# Designing a nanobody against a RelE/ParE family toxin

The target is a type II toxin-antitoxin system RelE/ParE family toxin.

Target sequence: MRVFKTKWFTKAAKSHAIKDSELCQAIEAVTQGKADDLGGGVYKKRLNQNRDRAIILAKGGVNWFYTFLYAKQDMANIDDRELAGFRELAKHYANLADEKITALIKRKELVEICHDCKK

Starting nanobody, numbered sequentially along its chain: EVQLLESGGGEVQPGGSLRLSCAASGFEFDFYRLSWYRQAPGKQREWVSTITLSGDTKYAESVKGRFTISRDNAKNTLYLQMSSLRAEDTAVYYCAREDPSFSSHRFSWGTDVWGQGTLVTVKP

The two are predicted to dock like this:
Amino acid sequence: MRVFKTKWFTKAAKSHAIKDSELCQAIEAVTQGKADDLGGGVYKKRLNQNRDRAIILAKGGVNWFYTFLYAKQDMANIDDRELAGFRELAKHYANLADEKITALIKRKELVEICHDCKK
Amino acid sequence: EVQLLESGGGEVQPGGSLRLSCAASGFEFDFYRLSWYRQAPGKQREWVSTITLSGDTKYAESVKGRFTISRDNAKNTLYLQMSSLRAEDTAVYYCAREDPSFSSHRFSWGTDVWGQGTLVTVKP
């Protein structure tokens, strides 16, 4: 299992003072069904003492991507256009080959985290 | 450096066909949604077509059935096959890279890179 942050999530997490350790703990909870399943490989997870919401993409169960971070008051509901966009991303991310992931990390489009999460 | 370079424009008779190409460099091409826009003389730039990350296609009503967008991720190239061309298709055609945007704390798609354009002229 590999866990990543997008460039957008990385910037937002710094602004909200969310540490990678919390993100790694939250992924274990998501794998146990402790997240809102929005369908199409899109999940919503509460973070930062319920002040924030993360949009997490995972299809095929191997790679997990933290993509967007919202404050609770900004994300009262996700509209159909936004959900379609998240599902479009999830479909593509589920099919990324390891070589493409490596290239995206090199260009700083992705940051890999939770290296010590599982052996 | 991120670049989009259009080619394939030219003069064509009404009812004719052209194929536009957009060569991309400096980024992971298959990680982005891509679009064509056009701007006729004296008019605002208008959306023509989009191809999604997964290869799904979308078209403006004015071009449906006449234009086909495609991408070749191995060659980092976006295409627009234009057929049944009309005088109103005369415009500069722009290749565009789309990226997720989080403006106003909401997700949306937005164009973050433009090509310089290629001129298509349909003779009267």

All structures and effects described here come from comparing computed predictions, not from measurement.

## The CDR1 edge and the contacts around target Glu88

The first variant changes binder Gly26 to Met, and its predicted affinity is about the same. This CDR1 position hydrogen-bonds to target Arg107 through its backbone, which either residue can do. The methionine side chain adds no contact, and CDR3 loses hydrogen bonds to target Asp74 and Asn77. The starting sequence remains the working design.

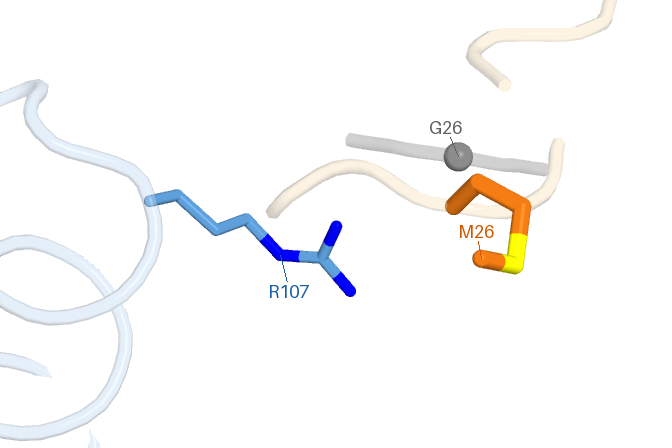
Gly26 to Met beside target Arg107, with the old residue in gray, the new in orange and the target's in blue. In every panel, a dashed line is a polar contact in that particular model; only those that persist from model to model count as bonds in the text.

Mutating Asp30 to Glu and Thr52 to Leu leaves the modelled binder about as sticky as before. The longer acid keeps the salt bridge to target Lys100, although binder Glu28 loses its own, and leucine rests against target Glu88 as threonine does. The new residues largely repeat the old roles, and neither is kept.

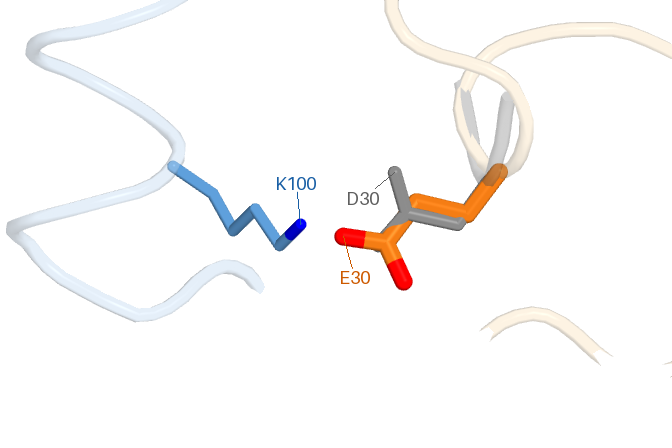
Asp30 to Glu beside target Lys100.

With Arg33 mutated to Tyr, the nanobody is predicted to bind about as readily. A hydrogen bond and packing replace the salt bridge to target Glu88. The binder shifts, gaining contact with target Leu110 while CDR3 loses contacts with Lys7 and Trp8. A neutral partner for Glu88 thus seems tolerable, but the working design keeps arginine.

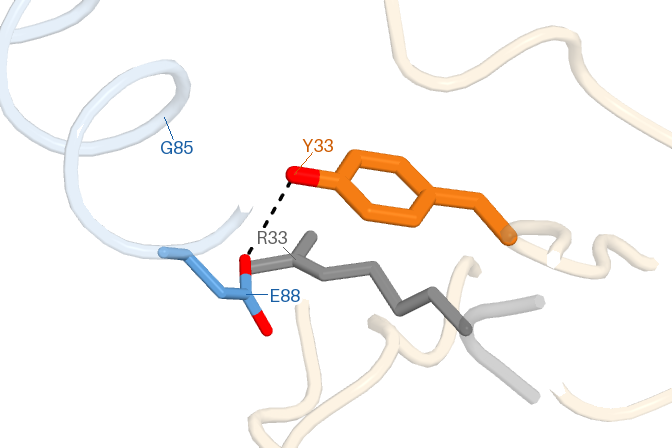
Arg33 to Tyr with target Gly85 and Glu88.

## CDR3 and position 33 of CDR1

The Phe107 to Ile variant's predicted affinity falls sharply. Phenylalanine lies against target Phe68, Glu82, Gly85, Phe86 and Leu89, a largely nonpolar patch that a smaller, branched side chain probably fills poorly. The variant cannot be placed reliably on the target, so its contacts are unknown. Phe107 stays.

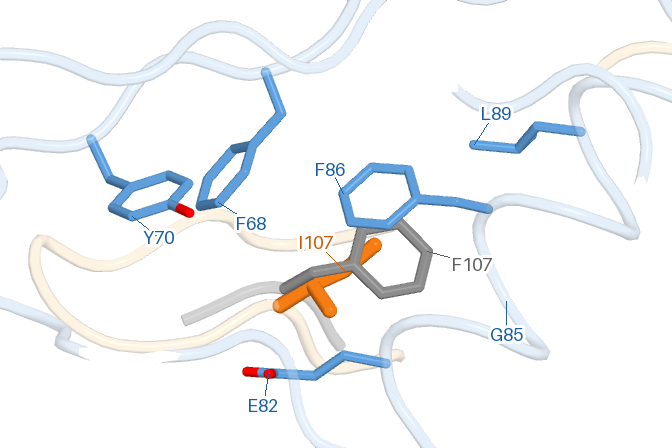
Phe107 to Ile with target Phe68, Tyr70, Glu82, Gly85, Phe86 and Leu89.

Together, Arg33 to His and Asp99 to Trp render the binder less sticky in the prediction. They remove the side chains that form salt bridges with target Glu88 and Lys7, respectively. The resulting binding geometry is uncertain, and the two effects cannot be separated here. Both mutations are discarded.

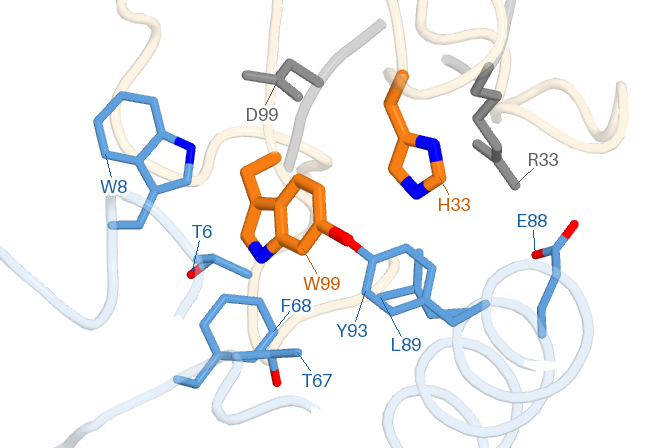
Asp99 to Trp and Arg33 to His among target residues including Trp8, Phe68, Glu88 and Tyr93.

After His105 is changed to Gly, the nanobody is expected to bind more readily. Histidine lies against target Asp74 and hydrogen-bonds to it, whereas glycine only grazes Phe68, Tyr70 and Asp74. These contacts do not explain the gain; perhaps glycine's flexibility lets the loop settle more comfortably. This variant becomes the working design.

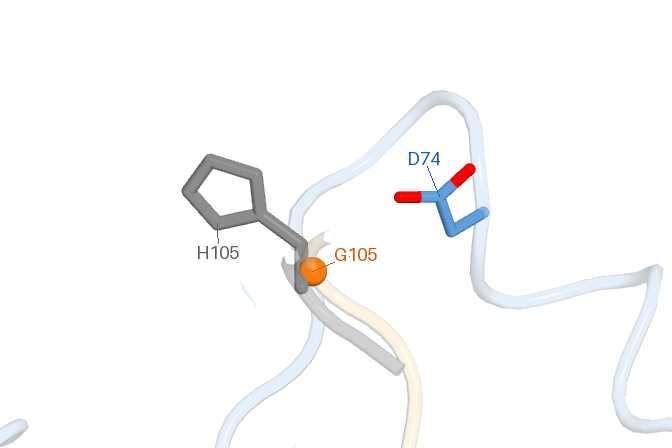
His105 to Gly beside target Asp74.

Combining Arg33 to Leu with Phe107 to Trp greatly decreases predicted affinity. Leucine cannot form the salt bridge to target Glu88 and finds no lasting partner. Tryptophan lies against target Phe68 and Tyr70 instead of Glu82, Gly85 and Phe86, as though too bulky for phenylalanine's place. Either change could be responsible, and neither is kept.

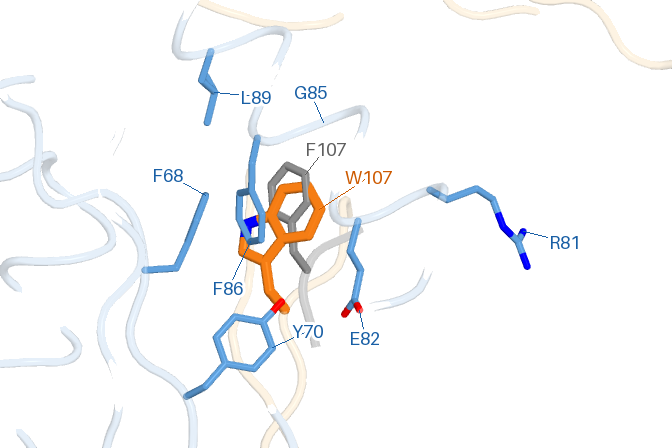
Phe107 to Trp among target residues including Phe68, Tyr70, Glu82 and Phe86.

Arg33 to His alone renders the modelled binder far less sticky. The shorter, mostly neutral histidine loses hold of target Glu88, and binder Asp56 now sits near that like charge. CDR3 also loses contacts with target Lys7, Asn77 and Glu82. Since tyrosine is tolerated in the starting design, the likely requirement is a side chain that reaches and bonds to Glu88. Arg33 stays.

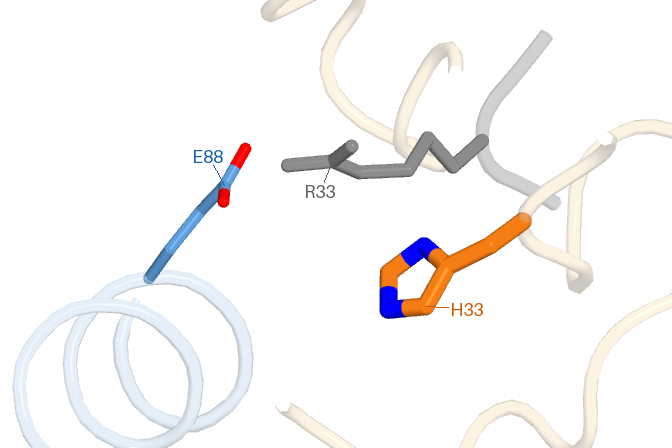
Arg33 to His beside target Glu88.

With Asp99 mutated to Ala, the nanobody is predicted to bind more readily. Alanine gives up a salt bridge to target Lys7, along with a hydrogen bond and packing against Trp8. Elsewhere, binder Phe102 reaches target Ala12, while binder Trp109 leaves Gly85. The contacts offer no clear explanation, though stripping water from aspartate may cost more than its bonds repay. Ala99 joins Gly105 in the working design.

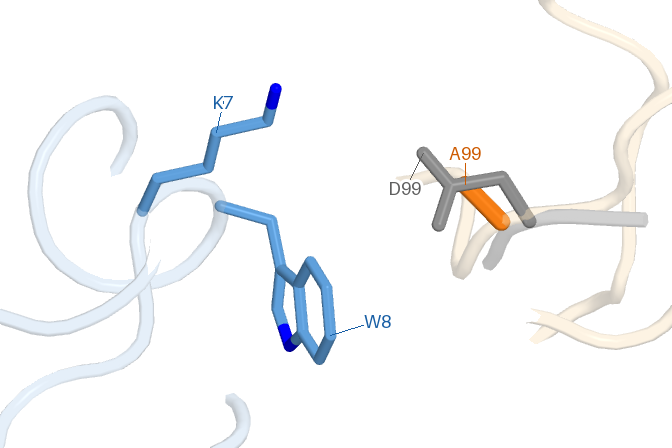
Asp99 to Ala with target Lys7 and Trp8.

## CDR2 and the target helix from Glu88 to His92

The variant pairing Leu53 to Ile with Ser108 to Gly has much lower predicted affinity. Isoleucine preserves the backbone hydrogen bond to target Glu88 and the packing against Glu88 and His92, but misses Leu89. Ser108 has no stable partner, and glycine merely brushes target Arg81. The pair is discarded.

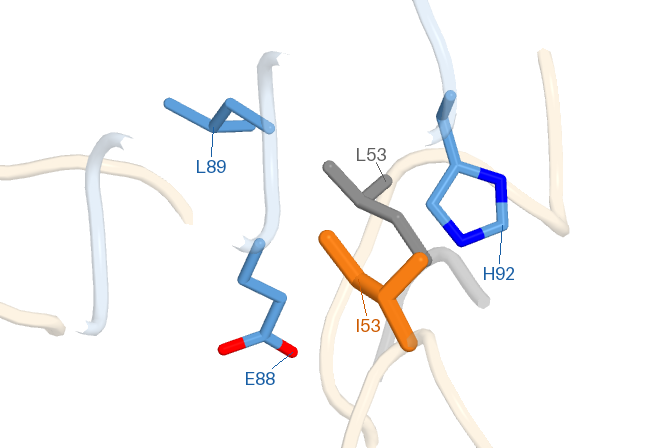
Leu53 to Ile with target Glu88, Leu89 and His92.

Leu53 to Ile by itself also makes the modelled binder far less sticky, so this mutation suffices for a large loss. Contact with target Leu89 again disappears, and CDR1 loses packing against Arg107 and Glu109 while gaining Leu96. Isoleucine branches closer to the backbone than leucine, suggesting that shape matters here as well as hydrophobicity. Leu53 stays.

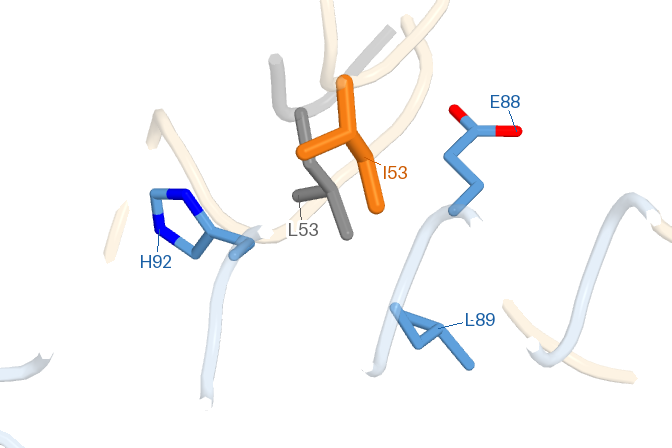
The single Leu53 to Ile mutation beside target Glu88, Leu89 and His92.

Carrying Ser54 to Leu and Phe102 to Ser, the nanobody is expected to bind more readily. Where Ser54 only skims target Lys91, leucine lies across Glu88, Lys91 and His92. In CDR3, Ser102 retains contact with target Phe68 but gives up Trp8 and Ala12. Broader coverage of the helix plausibly helps, although neither mutation is tested alone. Both enter the working design.

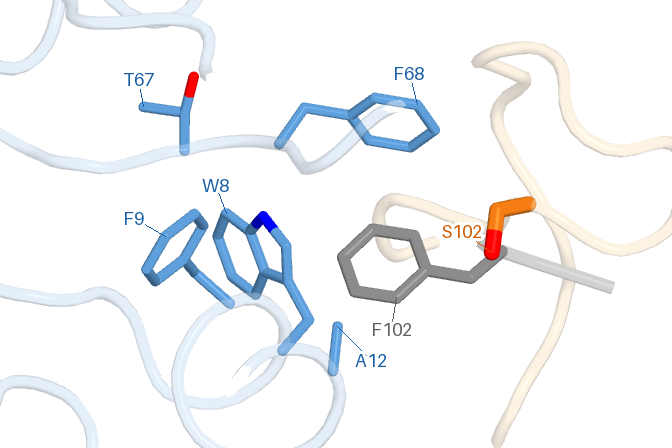
Phe102 to Ser among target residues including Trp8, Ala12 and Phe68.

## The aromatic contacts of CDR1 and CDR3

The Phe107 to Ser variant's predicted affinity drops steeply. Serine hydrogen-bonds to target Glu82 and touches Phe68 and Tyr70, but loses Gly85, Phe86 and Leu89. A small polar group apparently cannot replace the ring on this nonpolar surface, and the working design is unchanged.

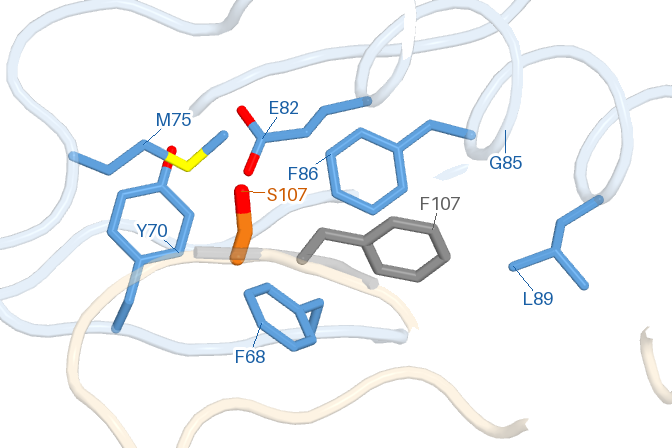
Phe107 to Ser among target residues including Phe68, Glu82, Phe86 and Leu89.

Phe31 to Leu, together with Leu54 to Ala, renders the binder much less sticky in the prediction. Leu31 still meets target Leu104 and Glu109 but loses the aromatic Trp8, His92 and Tyr93. Ala54 makes no lasting contact, and binder Leu53 slips off target Leu89. Both mutations shrink packing surfaces, so either may account for the loss. Neither is kept.

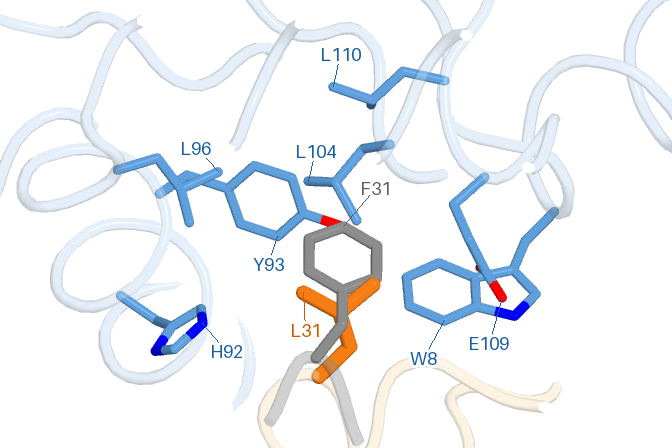
Phe31 to Leu among target residues including Trp8, His92, Tyr93 and Leu104.

With Leu54 changed to Ser and Trp109 to Phe, the nanobody is predicted to bind less readily. Serine scarcely reaches target Glu88, and Phe109 keeps Gly85 and Leu89 but loses Glu88. Binder Leu53 again parts from Leu89. Thinner packing along the helix is a likely cause, though each mutation's share is unknown. Both are discarded.

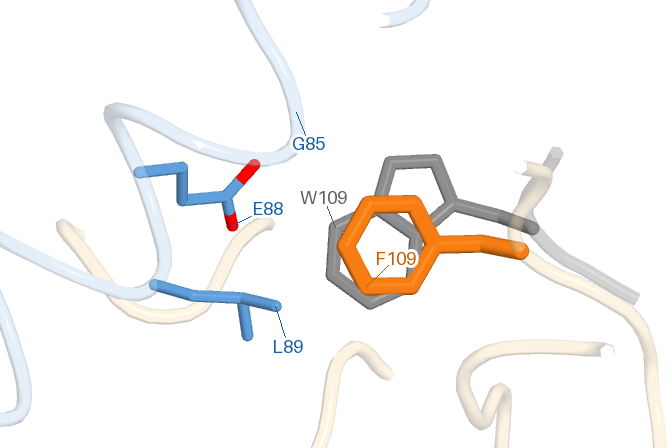
Trp109 to Phe with target Gly85, Glu88 and Leu89.

## The whole interface

The best design combines Ser54 to Leu, Asp99 to Ala, Phe102 to Ser and His105 to Gly. Its predicted binding is far better than that of the starting nanobody, and its interface is modelled with confidence.

Final sequence: EVQLLESGGGEVQPGGSLRLSCAASGFEFDFYRLSWYRQAPGKQREWVSTITLLGDTKYAESVKGRFTISRDNAKNTLYLQMSSLRAEDTAVYYCAREAPSSSSGRFSWGTDVWGQGTLVTVKP

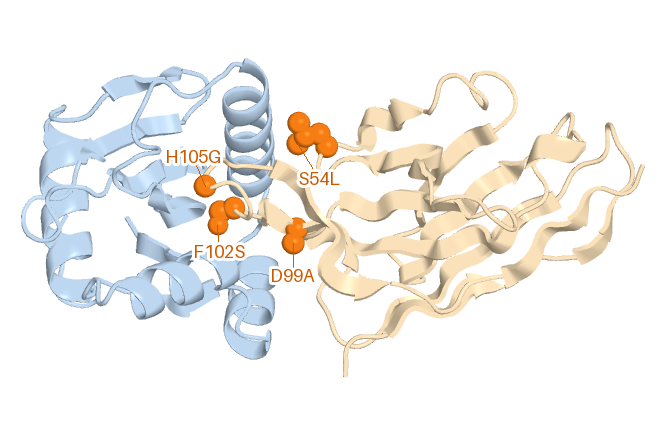
The final complex, with the target in pale blue, the binder in pale orange and the mutated side chains as orange spheres.

The predictions favor a binder that covers the target's helical surface from Glu82 to Tyr93 with well-fitted nonpolar side chains. The clearest preferences are for phenylalanine at binder position 107, leucine at 53, and a long side chain at 33, such as arginine, that bonds to target Glu88. Phe31, Leu54 and Trp109 extend the packing, although their support comes only from paired mutations. Acidic residues at 28 and 30 complement target Lys100 and Arg107.

In CDR3, the predictions favor alanine at 99 and glycine at 105, even at the cost of polar contacts. They argue against shrinking Phe107, moving the side-chain branch at position 53, or leaving target Glu88 without a partner at position 33.